Editing a minibinder against an IS110 family transposase

The starting design was a helical minibinder of 84 residues, which laid its first two helices against a mostly helical surface of an IS110 family transposase from Mycobacteriales. Nothing here was measured; every structure and every outcome was a prediction.

The target sequence, possibly a single domain of the protein: MIFVGNDWASDHHDVCVMDETGRVLATRRCAESAAGMTALHDLLARFAEEPAQVVVGIETEHGMWVTALVAAGYQVY

The starting binder: MTKVQREIARQAGFFTEIYNSIMREIREGGDRANIQRRIDAFKEFGESVVRELAAAAGEEDLAALERFIRMLKRLLRELRRAAQ

Modelled complex:
């Protein structure tokens, strides 16, 4: 199981990918855009075979990224 | 290919991947409420991506954008039919 902490700002996301023990596996600054979302997806695919294995914590209730993550099958909280 | 056309192609691949994933969940008898949430999210994300690409598109990109919009509409229709 992979955990993602997402620190959102108006034009980007600072993403921290962690394992079950809280060990940081990767960090990435991704643009708030369609290209930024596909970059995040490509990054997460390196750590998990399926989006259902990834839990994403995100502060905002709306925005392109929330809809993209839900559509892709990630567990979004 | 223009920068916009390359991005359209990349996004078409991503939406196809999402479509296949949702269809698999439907066929496997997944939670009905979750499937509907994913379909609604597919539509909303699609609208946002089209808006972004349309804002960046020049006249040379319009044919590719139209094909992309048509593809998204077809995929959404298929998802809704399958989820019935």
């Amino acid at each position: 199981m992979i955990f993602v902490g997402n620190d959102w700002a108006s034009d980007h996301h600072d993403v921290c990918v962690m394992d079950e023990t809280g060990r940081v596996l990767a960090t990435r600054r991704c643009a708030e855009s369609a290209a930024g979302m596909t970059a995040l997806h490509d990054l997460l695919a390196r750590f998990a075979e399926e989006p259902a294995q990834v839990v994403v914590g995100i502060e905002t209730e709306h925005g392109m990224w929330v809809t993209a993550l839900v559509a892709a099958g990630y567990q979004v909280y | 290919m223009t920068k916009v056309q390359r991005e359209i192609a990349r996004q078409a691949g991503f939406f196809t991947e999402i479509y296949n994933s949702i269809m698999r969940e439907i066929r496997e008898g997944g939670d009905r409420a979750n499937i509907q949430r994913r379909i609604d999210a597919f539509k909303e994300f699609g609208e946002s991506v089209v808006r972004e690409l349309a804002a960046a598109a020049g006249e040379e990109d319009l044919a590719a954008l139209e094909r992309f919009i048509r593809m998204l509409k077809r995929l959404l229709r298929e998802l809704r039919r399958a989820a019935q």

On the binder's first helix, Glu7 rested on target Ala35, Gln11 on Ala34, Phe14 and Glu17 on His41, and Ile18 on Ala71 and Ala72. The second helix ran from Arg38, at the target's Ala71 to Gly73, past Phe45, on target Met64, Thr67 and Ala68, to Glu52, at target Ser33 and Ala34. Each variant was made from the best design so far.

The first edit was glutamate 7 to tryptophan, and predicted binding weakened relative to the start. Glu7 had lain against target Ala35, whereas the variant could not be placed reliably. A bulky indole ring may have fitted poorly there, and the edit was dropped.

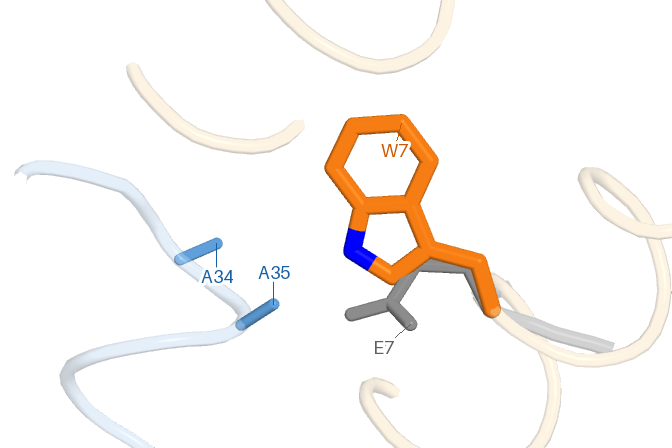
Glutamate 7 to tryptophan beside target Ala34 and Ala35, with the old side chain gray, the new one orange and target residues blue. These views use one predicted model apiece and draw its polar contacts as dashes; the description keeps to bonds found in a majority of the models.

The model suggested that arginine 37 to tryptophan, arginine 38 to tryptophan and alanine 41 to methionine together left affinity far lower. Arg37 had only grazed target Val70, but Arg38 had hydrogen-bonded to the backbone of target Ala71 and Ala72, and Ala41 had nestled against Thr67, Val70 and Ala71. No dependable pose remained. Lost hydrogen bonds and crowding were both plausible, though no single edit could be blamed.

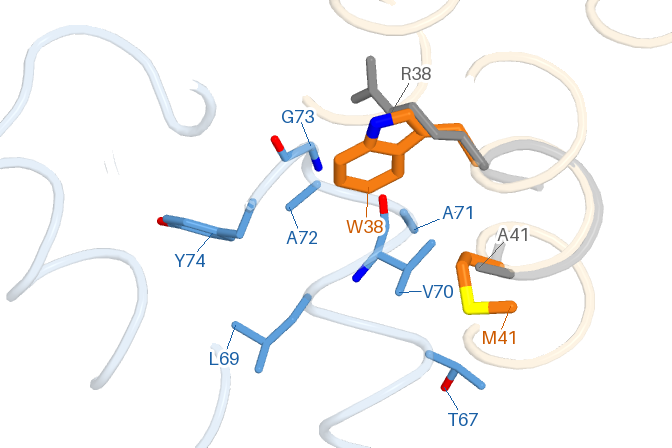
Arginine 38 to tryptophan and alanine 41 to methionine, overlaid on the earlier pose near target Thr67 and Leu69 to Tyr74.

Next, valine 49 was changed to alanine, and computed binding declined. Val49 had touched target Ala34, and with alanine the binder's placement became uncertain. The shorter side chain probably gave up useful hydrophobic contact.

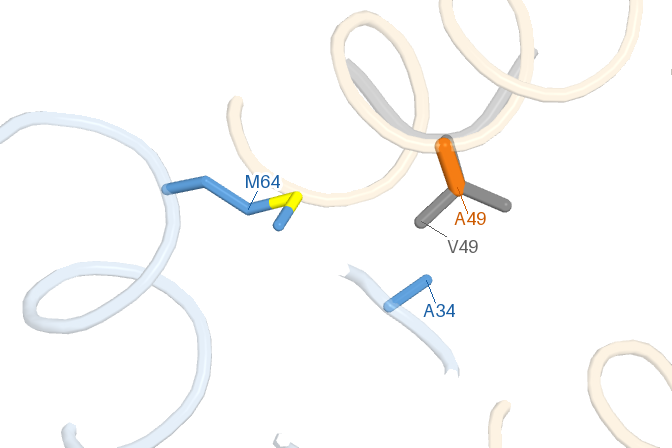
Valine 49 to alanine, near target Ala34 and Met64.

Carrying phenylalanine 14 to leucine and alanine 55 to glutamate, the binder was expected to be weaker than the best design so far. Phe14 had leaned on target His41, while Ala55 had no regular partner, and the variant found no convincing pose. Leucine may have been a poor substitute for a flat ring against histidine, but the edits were not separated.

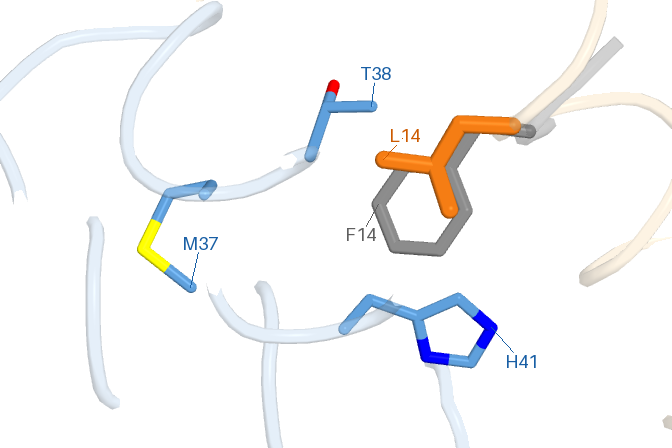
Phenylalanine 14 to leucine, with target Met37, Thr38 and His41.

As for glutamate 7 to arginine, the binder was predicted to hold the target more loosely. Again the contact with target Ala35 gave way to an unsettled complex. Since both an aromatic and a positive replacement had fared worse, glutamate's smaller size or negative charge may have mattered.

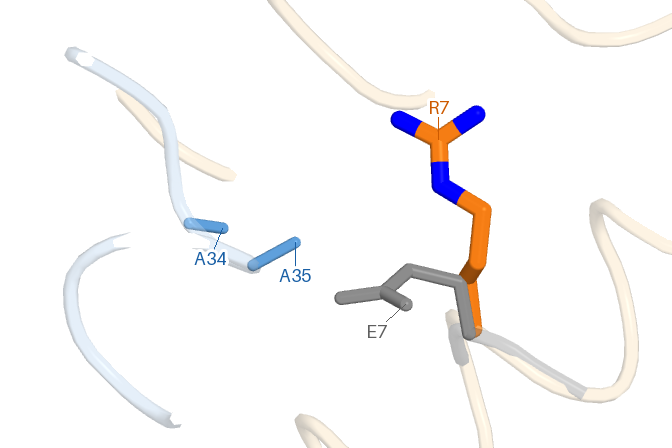
Glutamate 7 to arginine, beside target Ala34 and Ala35.

Compared with the best design so far, the arginine 37 to tyrosine variant ranked about equally for predicted binding. Tyrosine settled against target Val70, which arginine had only brushed. The added contact brought no evident gain, and arginine stayed.

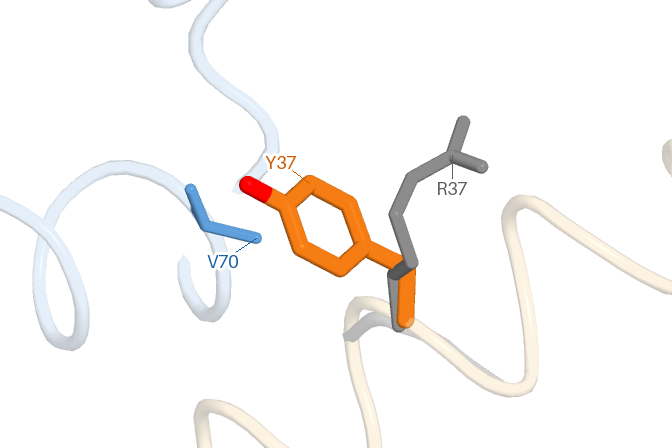
Arginine 37 to tyrosine, next to target Val70.

With arginine 37 to lysine, predicted binding was essentially unchanged. Lysine also lay against target Val70, presumably through the hydrocarbon part of its side chain. A position that accepted both a ring and a flexible cation seemed to ask little, and this edit was not kept either.

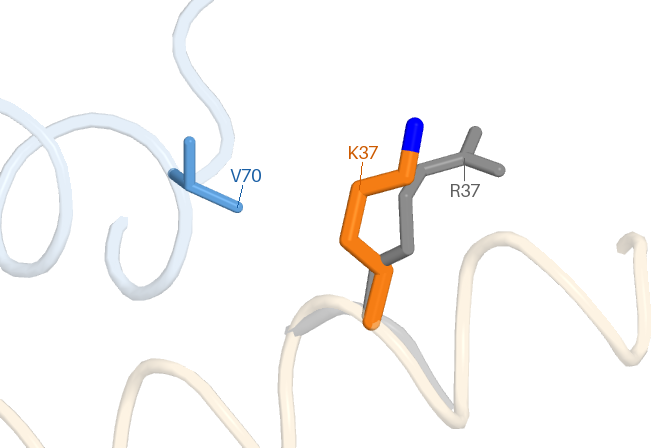
Arginine 37 to lysine, next to target Val70.

According to the model, arginine 10 to tryptophan left affinity far lower than before. Arg10 had scarcely reached target Thr38, yet the variant had no trustworthy pose. So faint a contact did not explain the drop; perhaps the large, rigid ring could not be accommodated.

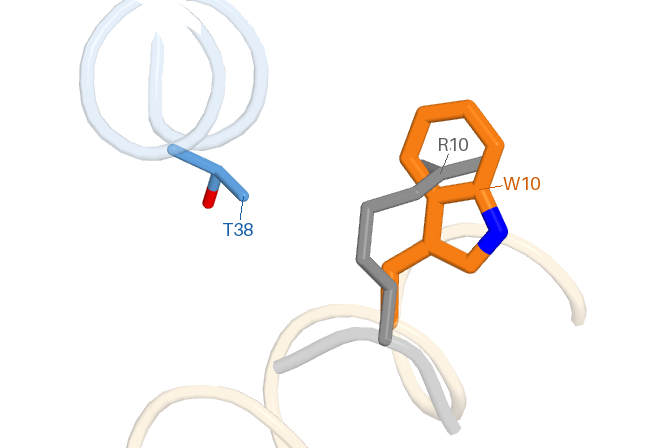
Arginine 10 to tryptophan, near target Thr38.

Then came glutamate 52 to tryptophan, and the outcome was a steep decline in modelled binding. Glu52 had sat against target Ser33 and Ala34 and hydrogen-bonded to the Ala34 backbone. A carboxylate suits the exposed backbone amides at the start of a helix. Tryptophan cannot accept such a bond, which may be why no clear pose emerged.

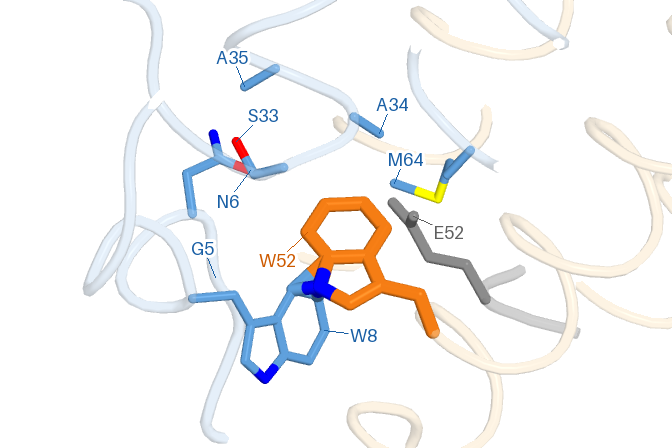
Glutamate 52 to tryptophan, among target residues including Trp8, Ser33, Ala34 and Met64.

With glutamine 11 to glutamate, serine 21 to asparagine and glutamate 28 to asparagine, the binder was predicted to be stronger, and it replaced the start as the best design so far. Glu11 stayed against target Ala34 but traded glutamine's backbone hydrogen bond for one to target Thr38. Asn21 hydrogen-bonded to target Glu50, where serine had merely skimmed Ala72. Position 28 had no lasting contact before or after. Either new bond could have helped, and all three edits went forward together.

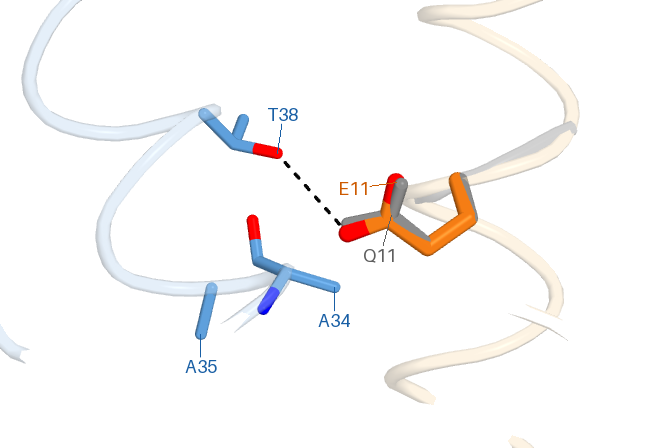
Glutamine 11 to glutamate, with target Ala34, Ala35 and Thr38.

For arginine 37 to glutamate, serine 48 to tyrosine and leucine 75 to arginine, the prediction was looser binding, and the set was discarded. Position 37, by now resting on target Val70, kept that contact, and Tyr48 reached target Ala34 as well as Met64. Binder Phe14 gained target Thr38 and Phe45 gained Met37, while Glu44 and Phe45 both lost target Thr67. Position 75, on the third helix, made no steady target contact either way. A charge there might have disturbed the binder's fold, but the contacts did not settle the cause.

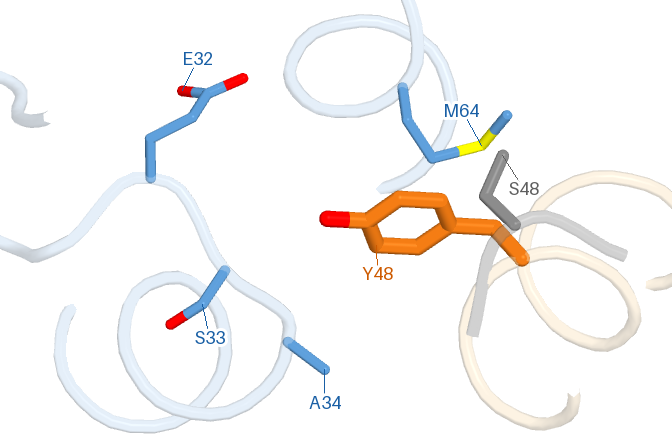
Serine 48 to tyrosine, with target Glu32, Ser33, Ala34 and Met64.

Set against the best design so far, the glutamate 17 to tryptophan variant ranked higher for predicted binding and was kept. Glu17 had touched and hydrogen-bonded to target His41. Tryptophan gave up the bond but spread across target His41, Pro51 and Ala72, and binder Phe14 picked up target Met37. Covering this largely nonpolar patch was apparently worth more than the polar interaction.

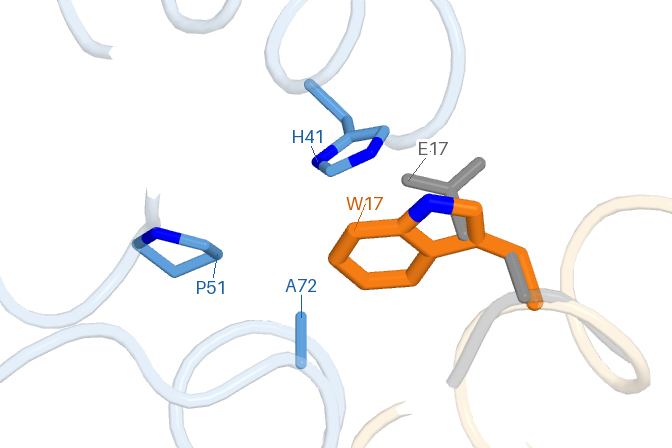
Glutamate 17 to tryptophan, with target His41, Pro51 and Ala72.

The next edit was phenylalanine 45 to threonine, and computed binding weakened sharply. Phe45 had covered target Met64, Thr67 and Ala68, and without it the binder could not be positioned with any certainty. A small, polar side chain probably left the middle of the interface unfilled.

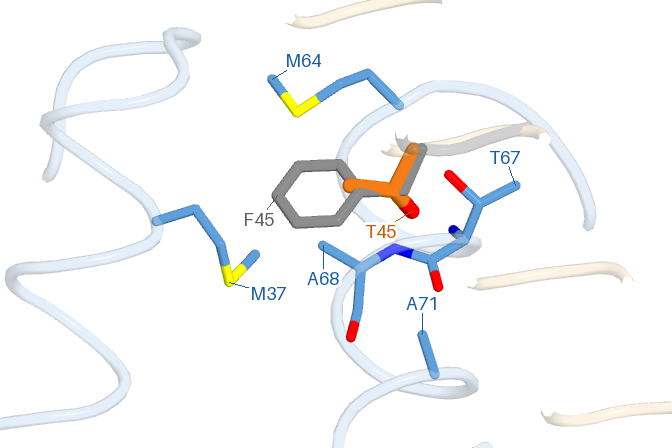
Phenylalanine 45 to threonine, overlaid on the earlier pose with target Met37, Met64, Thr67, Ala68 and Ala71.

The model indicated that glutamate 52 to phenylalanine left affinity much lower. In place of the contacts with target Ser33 and Ala34, there was no reliable pose. Two aromatic replacements had now behaved alike, consistent with a need for the backbone hydrogen bond, a lack of room for rings, or both.

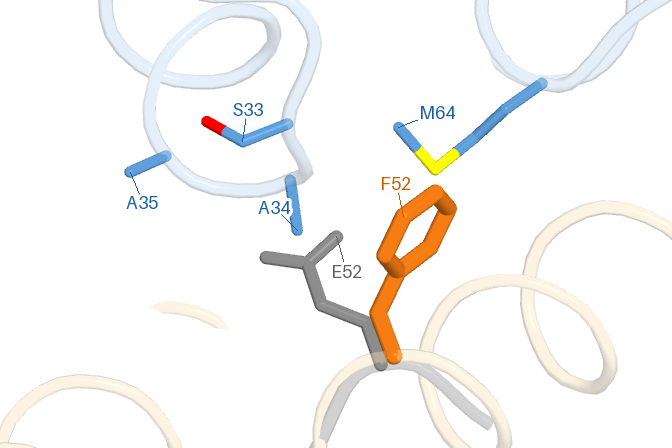
Glutamate 52 to phenylalanine, with target Ser33, Ala34, Ala35 and Met64.

Two edits followed, serine 48 to tyrosine and arginine 51 to glutamate, and predicted binding improved, so both were carried forward. Tyr48 lay on target Met64, as serine had, and position 51 had no consistent target partner in either form. Binder Glu44 and Phe45 lost touch with target Thr67. An aromatic ring may have covered methionine more fully, but the charge reversal could also have contributed.

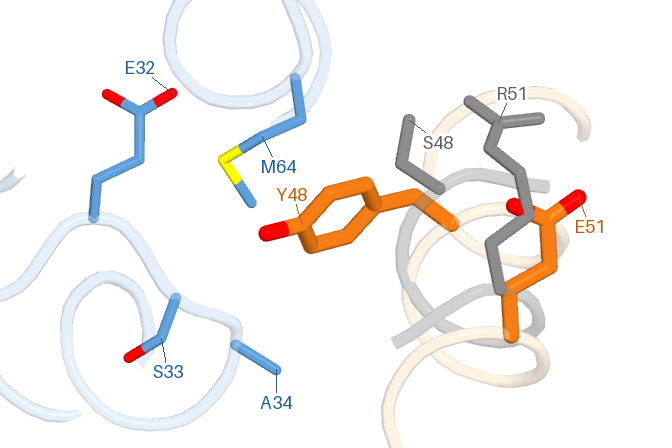
Serine 48 to tyrosine and arginine 51 to glutamate, with target Glu32 to Ala34 and Met64.

Carrying tryptophan 17 to lysine and tyrosine 48 to serine, the binder was expected to be far weaker. Lys17 held none of tryptophan's contacts with target His41, Pro51 and Ala72. Ser48 still touched target Met64, and binder Glu44 and Phe45 regained Thr67. The uncovered patch at position 17 was a likely contributor, although both rings were removed at once.

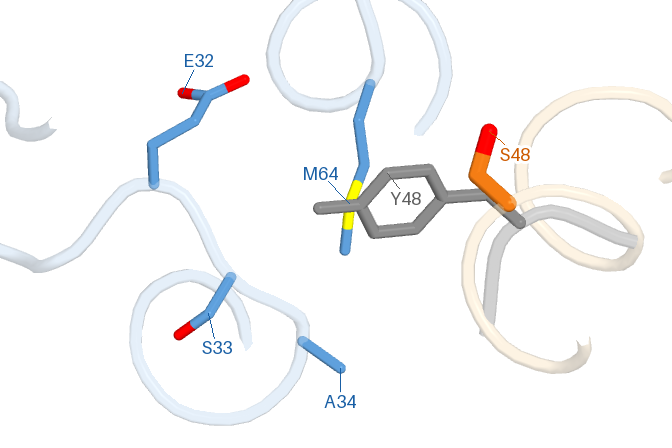
Tyrosine 48 to serine, with target Glu32, Ser33, Ala34 and Met64.

With arginine 37 to glutamate alone, the binder was predicted to hold the target about as well as before, and the edit was not adopted. Contact with target Val70 persisted, though binder Ile18 lost target Ala72. In hindsight, leucine 75 to arginine became the main suspect in the earlier triple edit, although it was never tested alone and the backgrounds differed.

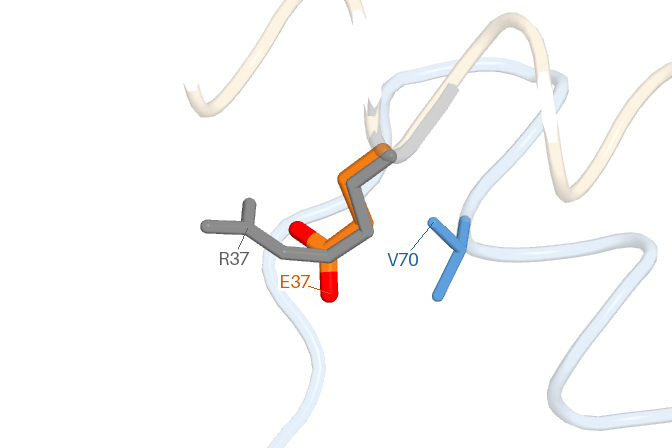
Arginine 37 to glutamate, next to target Val70.

Against the best design so far, the arginine 10 to leucine variant ranked about level for computed binding, and arginine remained. Neither side chain engaged the target steadily. This suggested that tryptophan's earlier cost came from its bulk more than from losing arginine, though the design had changed in between.

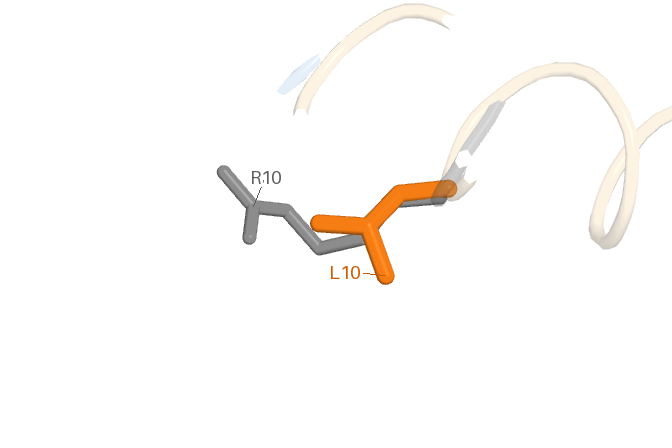
Arginine 10 to leucine, with no target residue near enough to be drawn.

The best design overall carried glutamine 11 to glutamate, glutamate 17 to tryptophan, serine 21 to asparagine, glutamate 28 to asparagine, serine 48 to tyrosine and arginine 51 to glutamate. It ranked far above the start for predicted binding, with a confidently modelled interface. In that complex, target Glu50 formed a salt bridge with binder Arg24, and the Asn21 hydrogen bond no longer appeared.

The final binder: MTKVQREIAREAGFFTWIYNNIMREIRNGGDRANIQRRIDAFKEFGEYVVEELAAAAGEEDLAALERFIRMLKRLLRELRRAAQ

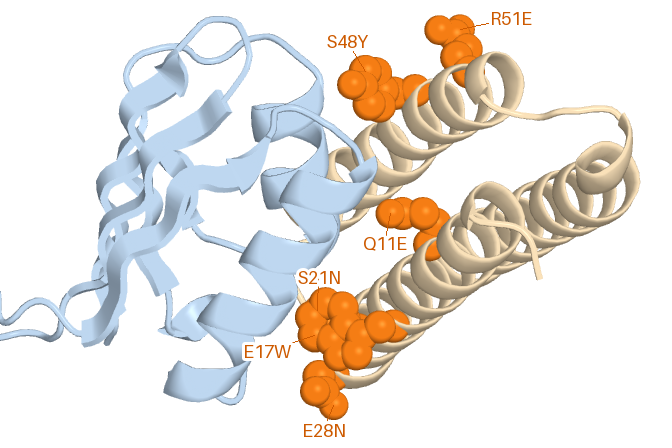
The whole final complex, with the target pale blue, the binder pale orange and side chains that differ from the start as orange spheres.

Taken together, the predictions favored a binder that covered this target's nonpolar surface with aromatic rings: Trp17 over target His41, Pro51 and Ala72, and Phe45 over Met37, Met64 and Ala68. Phe14 on target His41 and Tyr48 on Met64 fitted the pattern, though they were tested only alongside other edits. Smaller side chains completed the packing, with valine preferred to alanine at binder position 49, and Ile18 and Ala41 lying against target Ala71.

Around that center, the favored design placed polar anchors: Glu52 on the backbone of target Ala34 and, with less direct support, Arg38 on the backbone of Ala71 and Ala72, and Glu11 on Thr38. Binder position 37 tolerated tyrosine or either charge. The predictions argued against tryptophan or arginine at position 7, tryptophan at 10, a small polar residue at 45, and an aromatic ring in place of the glutamate at 52.